# Tuning an antibody Fv against a winged helix-turn-helix protein

The target was a winged helix-turn-helix domain-containing protein from Bacteroidota.

Target sequence (residues cited without a prefix): MITEKLKNDVRTVLATLEEEGMMSVGELVYYTNLEEQDIMQVLAWLNEEKKVYLSSEKKRDCHVMLIY

Starting Fv (heavy chain H: and light chain L:, each numbered sequentially): VH: EVQLQQSGAELVKPGASVKLSCKASGYDFTKYRMYWVKQRPGQGPEWIGEINPRRDRTKFNEKFKSKATLTVDKSSSTAYIQLSSLTSEDSAVYYCSSALIYNDDDDYEAYWGQGTTLTVSS VL: DVVMTQTPKFLLVSAGDRVTITCKASQSVSDYVAWYQQKPGQSPKLLIYYASYRYTGVPDRFTGSGYGTDFTFTISAVQAEDLAVYFCQQGYYAPATFGGGTKLEIK

Predicted complex (target, then binder):
Amino acid sequence: MITEKLKNDVRTVLATLEEEGMMSVGELVYYTNLEEQDIMQVLAWLNEEKKVYLSSEKKRDCHVMLIY
Amino acid sequence: EVQLQQSGAELVKPGASVKLSCKASGYDFTKYRMYWVKQRPGQGPEWIGEINPRRDRTKFNEKFKSKATLTVDKSSSTAYIQLSSLTSEDSAVYYCSSALIYNDDDDYEAYWGQGTTLTVSS
Amino acid sequence: DVVMTQTPKFLLVSAGDRVTITCKASQSVSDYVAWYQQKPGQSPKLLIYYASYRYTGVPDRFTGSGYGTDFTFTISAVQAEDLAVYFCQQGYYAPATFGGGTKLEIK
Repeated sequence: MITEKLKNDVRTVLATLEEEGMMSVGELVYYTNLEEQDIMQVLAWLNEEKKVYLSSEKKRDCHVMLIY
Repeated sequence: EVQLQQSGAELVKPGASVKLSCKASGYDFTKYRMYWVKQRPGQGPEWIGEINPRRDRTKFNEKFKSKATLTVDKSSSTAYIQLSSLTSEDSAVYYCSSALIYNDDDDYEAYWGQGTTLTVSS
Repeated sequence: DVVMTQTPKFLLVSAGDRVTITCKASQSVSDYVAWYQQKPGQSPKLLIYYASYRYTGVPDRFTGSGYGTDFTFTISAVQAEDLAVYFCQQGYYAPATFGGGTKLEIK
């Protein structure tokens, strides 16, 4: 079940990763201006869809790359 | 070894412009953002803005948007900040800084240049 | 912009003393707080990130804690080499903002 907000947040995060390349979770929060919990929800969804690689489950150690 | 080597001290007159440089070595300059920081004596640092050399994308602290221009020269791995319409309020130490993220166990590396002192004096 | 209010502004202590520095954010920044050390004539150096995690090579006597708006940085047993100015910095909301600094001097 995908809300309109989640769809918009996913679009924002994907666009940011495409432009910036690999990013930490903290960088995604800072550069997208989305709240931390929204970023984590987006990343969980993208990871389940195999659209991103997450280097760790722990926020402080996690960096994110698109899977092409 | 990662290094950020900044240009030397500048003494300039009010109303002039100045261009400060930050030469990077020891990493792929085009993969990481470069940040610029202003620090006046006795005050906390202030973020000026950043440039992503990958697409020359800049973002600014609104306070500095009309004061500073950020550029890069990819061929020399050098970032520049140009400060315009100088006043005594622009007298400060200016730092370049970069944060590098690696795929292995090292999650985060933070590097700073040595700083450039700018003095604006009549 | 998020205002980081740092206290105290100055500390004069003896070697071996415990030092505590606080930062209060004007709104919640989660745990996106870093602490820096700036020795005289040097650039800032990162000590703590995500409020509590030590940067590579930072001695155990430096610790941080906090979440939301209230953050604490502690030096458990101050050494002479710790003479510096210390800054907090939030990285949750753009632009990143710093505290005003705490100058630490040792008798």

All structures and outcomes below were predicted by computation, and none was measured in the laboratory.

## The light chain from Arg60 to Tyr30

The first trial, L:Y53D, replaced a CDR-L2 tyrosine that lay against Arg60 and hydrogen-bonded to it. The substitution was expected to hurt, and the variant could not be placed reliably on the target. Aspartate might seem a natural partner for arginine, but its charge may have been unwelcome with Asp61 next in the target's loop.

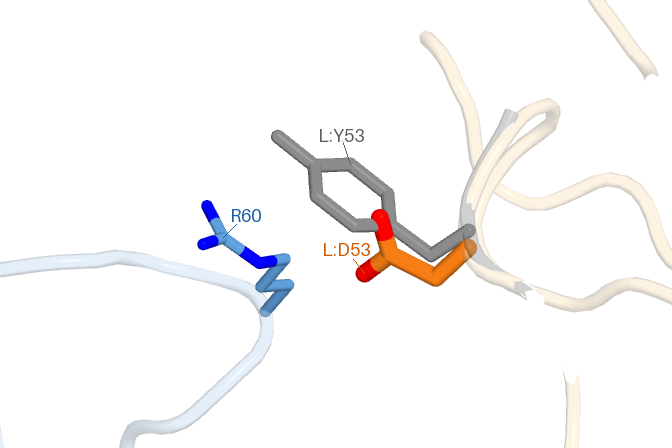
L:Y53D is shown near Arg60, with the old side chain in gray, the new one in orange and target residues in blue. Here and below, any dashes link polar atoms that lie close in one sampled model; the text goes by what most predictions agree on, which may be fewer bonds.

Trial 2 made L:Y49D at a framework tyrosine that only grazed Arg60. This too was expected to hurt, and no dependable complex emerged. So faint a contact hardly explains the result, though the ring may have supported the neighboring loops.

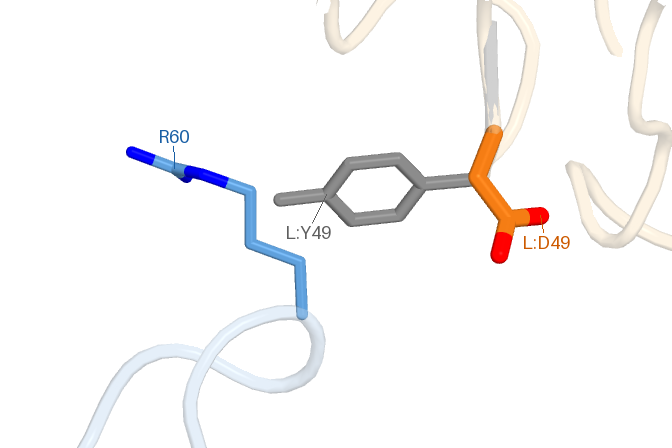
L:Y49D is shown with the target's Arg60.

Trial 3 combined H:D107E/L:Y53D/L:A96I. H:Asp107 in CDR-H3 sat near the like-charged Asp61, L:Tyr53 contacted Arg60, and L:Ala96 in CDR-L3 touched Tyr30 and hydrogen-bonded to it through the backbone. Together the changes were expected to hurt badly, leaving the binding geometry uncertain. The drop exceeded that of L:Y53D alone, suggesting that at least one of the other substitutions added to it.

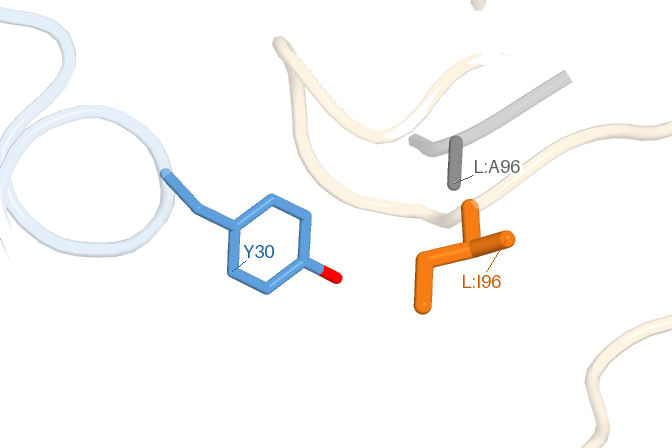
L:A96I is shown with the target's Tyr30.

Trial 4 tried L:Y53Q at the same tyrosine beside Arg60. It was expected to make little difference, so the starting Fv remained the working design. Glutamine found no lasting contact, while hydrogen bonds were gained and lost elsewhere. The tyrosine's hold on Arg60 therefore seemed dispensable, and the earlier trouble more likely came from aspartate's charge or shortness.

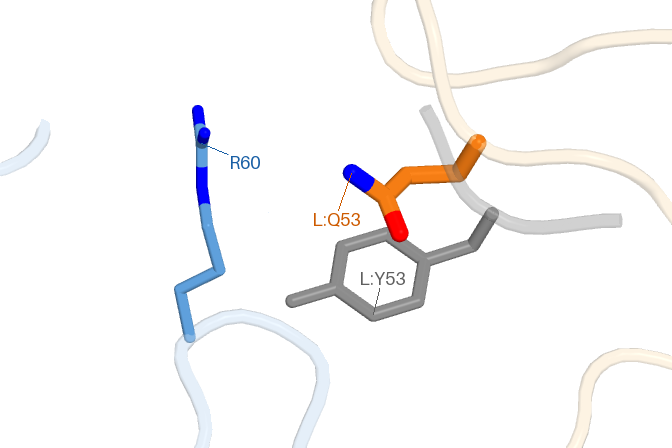
L:Y53Q is shown with the target's Arg60.

In trial 5, L:Y92V/L:A94S altered two CDR-L3 residues. L:Tyr92 rested on Val29 and Glu36 and hydrogen-bonded to Glu35 and the Glu36 backbone, while L:Ala94 touched Tyr30. The pair was expected to hurt severely, and the model settled on no clear arrangement. Valine lacks tyrosine's reach and hydroxyl, a plausible cause, although the serine may share the blame.

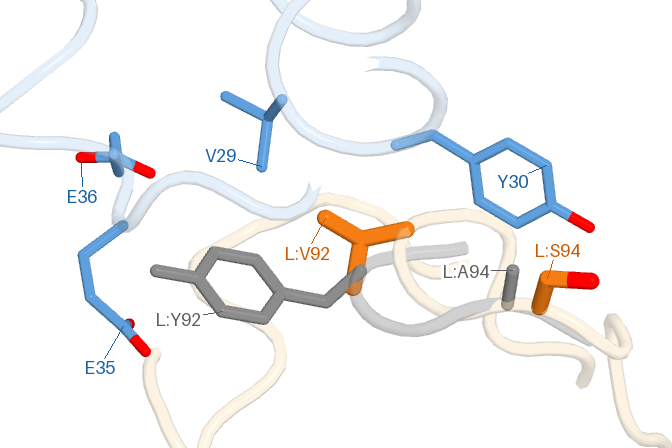
L:Y92V/L:A94S is overlaid on the earlier complex beside Val29, Tyr30, Glu35 and Glu36.

Trial 6, L:Y50V, shortened a CDR-L2 residue that lay against Lys59 and Arg60. The change was expected to hurt, and the variant's position on the target was uncertain. A broad ring can cover the hydrocarbon stems of lysine and arginine, which valine was probably too small to do.

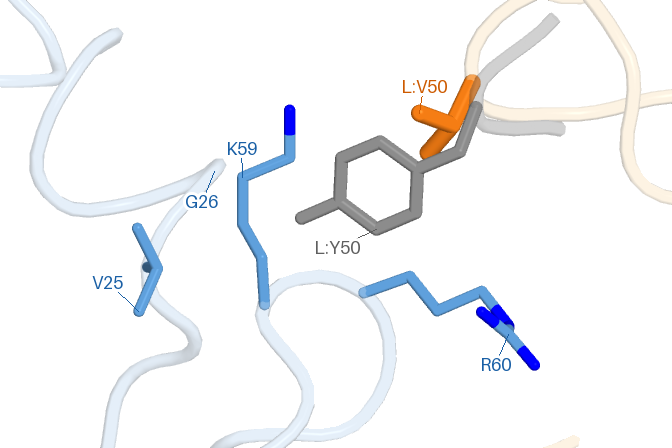
L:Y50V is shown with Val25, Gly26, Lys59 and Arg60.

## The CDR3 loops, Glu35 and Asp61

Trial 7 introduced H:R54E/H:D107F/L:Y93R. H:Arg54 in CDR-H2 hydrogen-bonded to the Glu19 backbone, H:Asp107 lay near Asp61, and L:Tyr93 in CDR-L3 hydrogen-bonded to Glu35. The combination was expected to help and became the working design.

The Fv shifted on the target. L:Arg93 formed a salt bridge with Glu35, leaned on Asn33 and hydrogen-bonded to the backbones of Val29 and Asn33, while H:Arg57 gained a salt bridge to Glu19. Neither H:Glu54 nor H:Phe107 kept a regular contact. Better charge matching, both at Glu35 and through removal of the acid near Asp61, was a likely reason, but no single substitution could be credited.

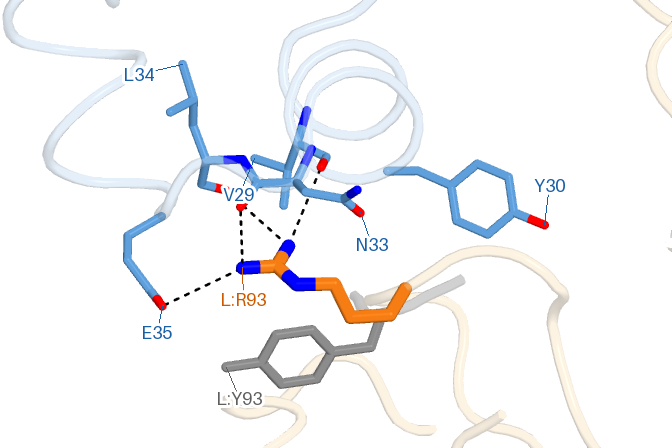
L:Y93R is shown with Val29, Tyr30, Asn33, Leu34 and Glu35.

Trial 8, L:Y92F, removed just the hydroxyl from a tyrosine that now touched Val29 and hydrogen-bonded to Glu35. That was expected to hurt. Phenylalanine still met Val29 but could not bond to Glu35, and a new salt bridge from H:Asp106 to Lys58 did not compensate. The hydroxyl thus appeared to matter in its own right.

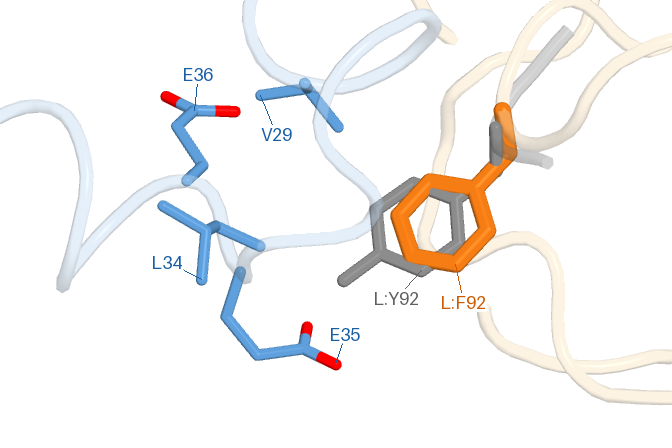
L:Y92F is shown with Val29, Leu34, Glu35 and Glu36.

Trial 9 paired H:I101M/L:G91M. H:Ile101 in CDR-H3 rested against Asp61 and His63, and L:Gly91 in CDR-L3 only brushed Tyr30. These substitutions were expected to help, and both were carried forward. H:Met101 kept the old contacts and added Cys62, L:Met91 remained marginal to Tyr30, and L:Ala96 regained contact with that ring. Flexible methionine may have followed the target's loop better than branched isoleucine, though the two changes were not tested separately.

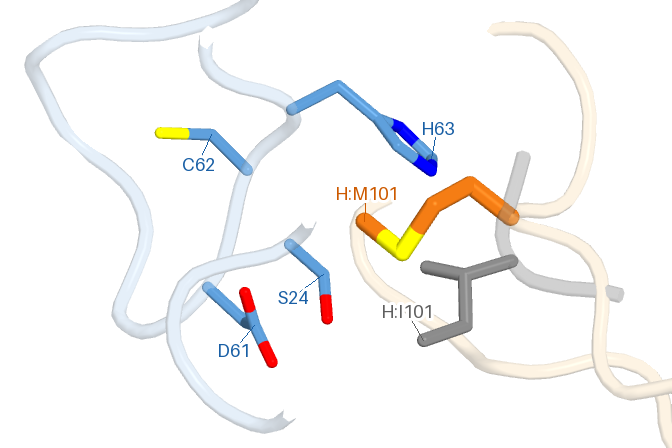
H:I101M is shown with Ser24, Asp61, Cys62 and His63.

## CDR-H2 and the glutamates at 18 to 20

In trial 10, H:R57Q replaced an arginine that formed salt bridges with both Glu19 and Glu20. It was expected to hurt a great deal. Glutamine still touched Glu19 and hydrogen-bonded to its backbone, but both salt bridges vanished, as did a hydrogen bond from H:Asn52 to Glu20. Polarity alone was apparently no substitute for positive charge at this acidic patch.

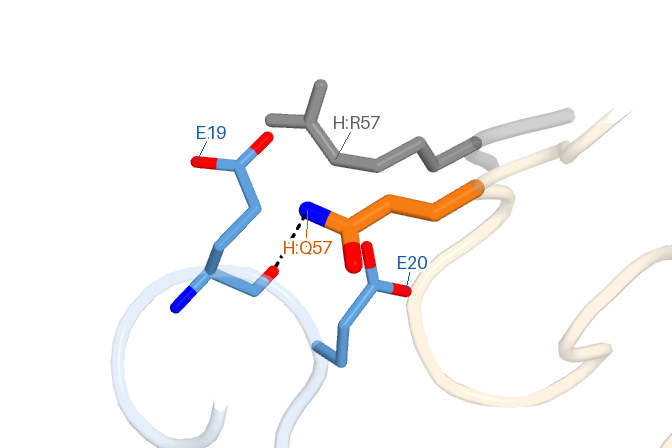
H:R57Q is shown with Glu19 and Glu20.

Trial 11 made H:R55Y, where arginine hydrogen-bonded to the backbones of Glu18 and Glu19 and lay along Glu20. The swap was expected to hurt. Tyrosine settled against Glu20 and Gly21 without either hydrogen bond. Arginine can donate to several exposed carbonyls at a helix end, which probably suited this spot better than a neutral ring.

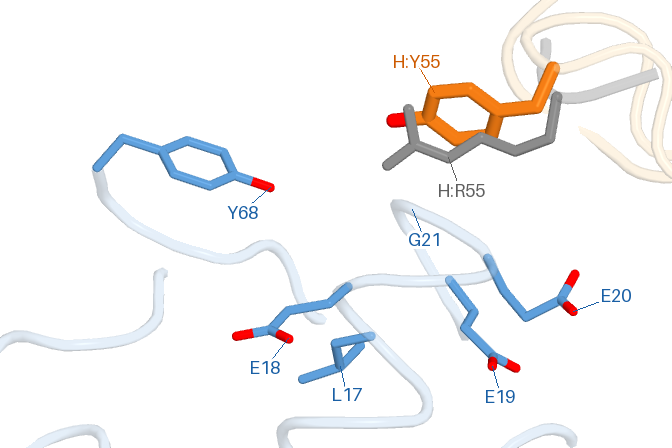
H:R55Y is shown with the stretch from Leu17 to Gly21 and with Tyr68.

## The helix from Gly26 to Tyr31

Trial 12, L:A96L, enlarged the alanine that touched Tyr30 and bonded to it through the backbone. This was expected to help greatly, and the variant took over as the working design. Leucine packed against Tyr30 without the backbone hydrogen bond. H:Glu50 gained packing and a hydrogen bond with Tyr30, and H:Arg33 gained packing with Tyr31, although a few contacts elsewhere disappeared.

Leucine probably filled space beside the ring and seated it better between the two chains. Isoleucine, which branches closer to the backbone, had been tried here only alongside other changes, so its own fit remained unknown.

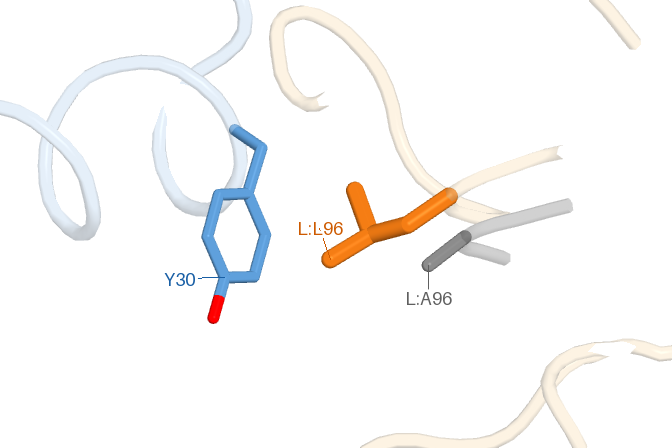
L:A96L is shown with the target's Tyr30.

Trial 13 combined L:Y32I/L:R93S/L:A94P. L:Tyr32 in CDR-L1 touched Val29 and Glu36 and hydrogen-bonded to the latter. L:Arg93 held Glu35 and the backbones of Asn33 and Leu34, while L:Ala94 skimmed Tyr30. The set was expected to hurt heavily, and it yielded no trustworthy complex. Removing partners for two glutamates while adding a rigid proline offered several possible causes that could not be separated.

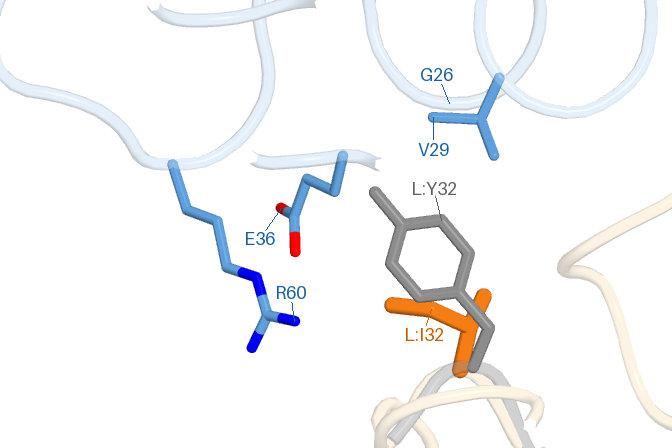
L:Y32I is overlaid on the earlier complex beside Gly26, Val29, Glu36 and Arg60.

Trial 14 changed that tyrosine on Val29 and Glu36 alone, with L:Y32W. The larger ring was expected to hurt substantially. Tryptophan still packed on and hydrogen-bonded to Glu36, but it met Val25 and Gly26 in place of Val29, and H:Arg33 lost its hydrogen bond to Tyr31. The extra bulk may have disturbed the Fv's fit along the helix.

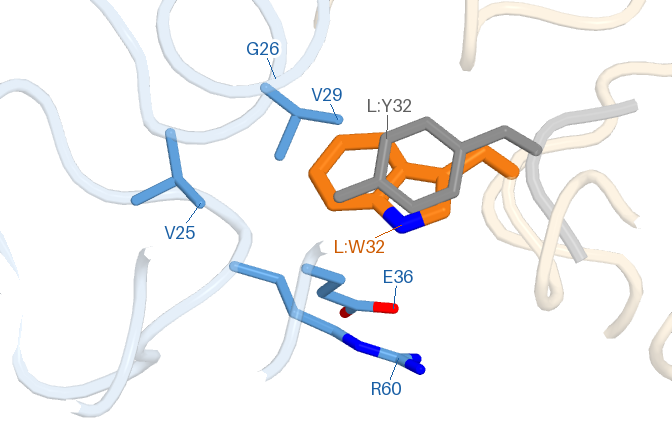
L:Y32W is shown with Val25, Gly26, Val29, Glu36 and Arg60.

Trial 15 made H:R33L/H:D106R. H:Arg33 in CDR-H1 formed salt bridges with Glu20 and Glu27 and both packed on and hydrogen-bonded to Tyr31, while H:Asp106 in CDR-H3 touched Lys59. The pair was expected to hurt markedly. In a shifted complex, H:Leu33 lay against Tyr30 and Tyr31, H:Arg106 took over the Glu27 salt bridge, and H:Glu50 lost Tyr31. Supplying the charge from another loop seemingly failed to replace the original network, though either substitution could have contributed.

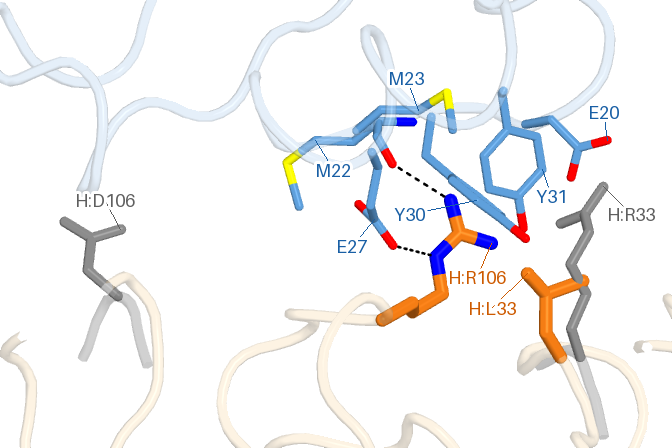
H:R33L/H:D106R is shown with Glu20, Glu27, Tyr30 and Tyr31, with the old binder laid onto the new pose.

## The interface as a whole

The best design came from trial 12 and carried H:R54E/H:I101M/H:D107F/L:G91M/L:Y93R/L:A96L. It was predicted to be far better than the starting Fv, with a confidently modelled interface.

Final sequence: VH: EVQLQQSGAELVKPGASVKLSCKASGYDFTKYRMYWVKQRPGQGPEWIGEINPERDRTKFNEKFKSKATLTVDKSSSTAYIQLSSLTSEDSAVYYCSSALMYNDDDFYEAYWGQGTTLTVSS VL: DVVMTQTPKFLLVSAGDRVTITCKASQSVSDYVAWYQQKPGQSPKLLIYYASYRYTGVPDRFTGSGYGTDFTFTISAVQAEDLAVYFCQQMYRAPLTFGGGTKLEIK

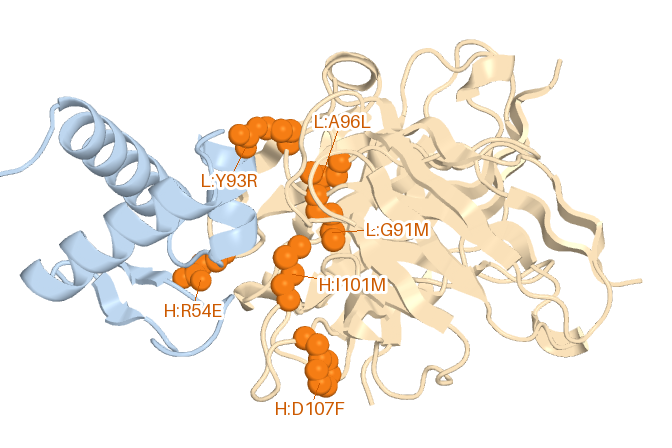
The final complex is shown with the target in pale blue, the binder in pale orange and the changed side chains as orange spheres.

The predictions favored positive charge facing the target's glutamates: H:Arg57 at Glu19 and Glu20, H:Arg33 at Glu20 and Glu27, and L:Arg93 at Glu35, with H:Arg55 bonding to the backbone of Glu18 and Glu19. The evidence was most direct for H:Arg57 and H:Arg55, which were changed singly.

At Tyr30 they favored the hydrophobic bulk of L:Leu96, with H:Glu50 hydrogen-bonding to both Tyr30 and Tyr31. Tyrosine suited L:32 and L:92, where a ring could rest on Val29 while bonding to Glu36 or Glu35, and it also suited L:50 against Arg60. L:53 tolerated glutamine, and the role of H:Met101 stayed uncertain, since H:Tyr102 covered Asp61 to His63 in the final model.

The changes to avoid, according to these predictions, were aspartate at L:49 or L:53, a small side chain at L:50, tryptophan at L:32, loss of the L:92 hydroxyl, and neutral replacements for the arginines that held the acidic patches.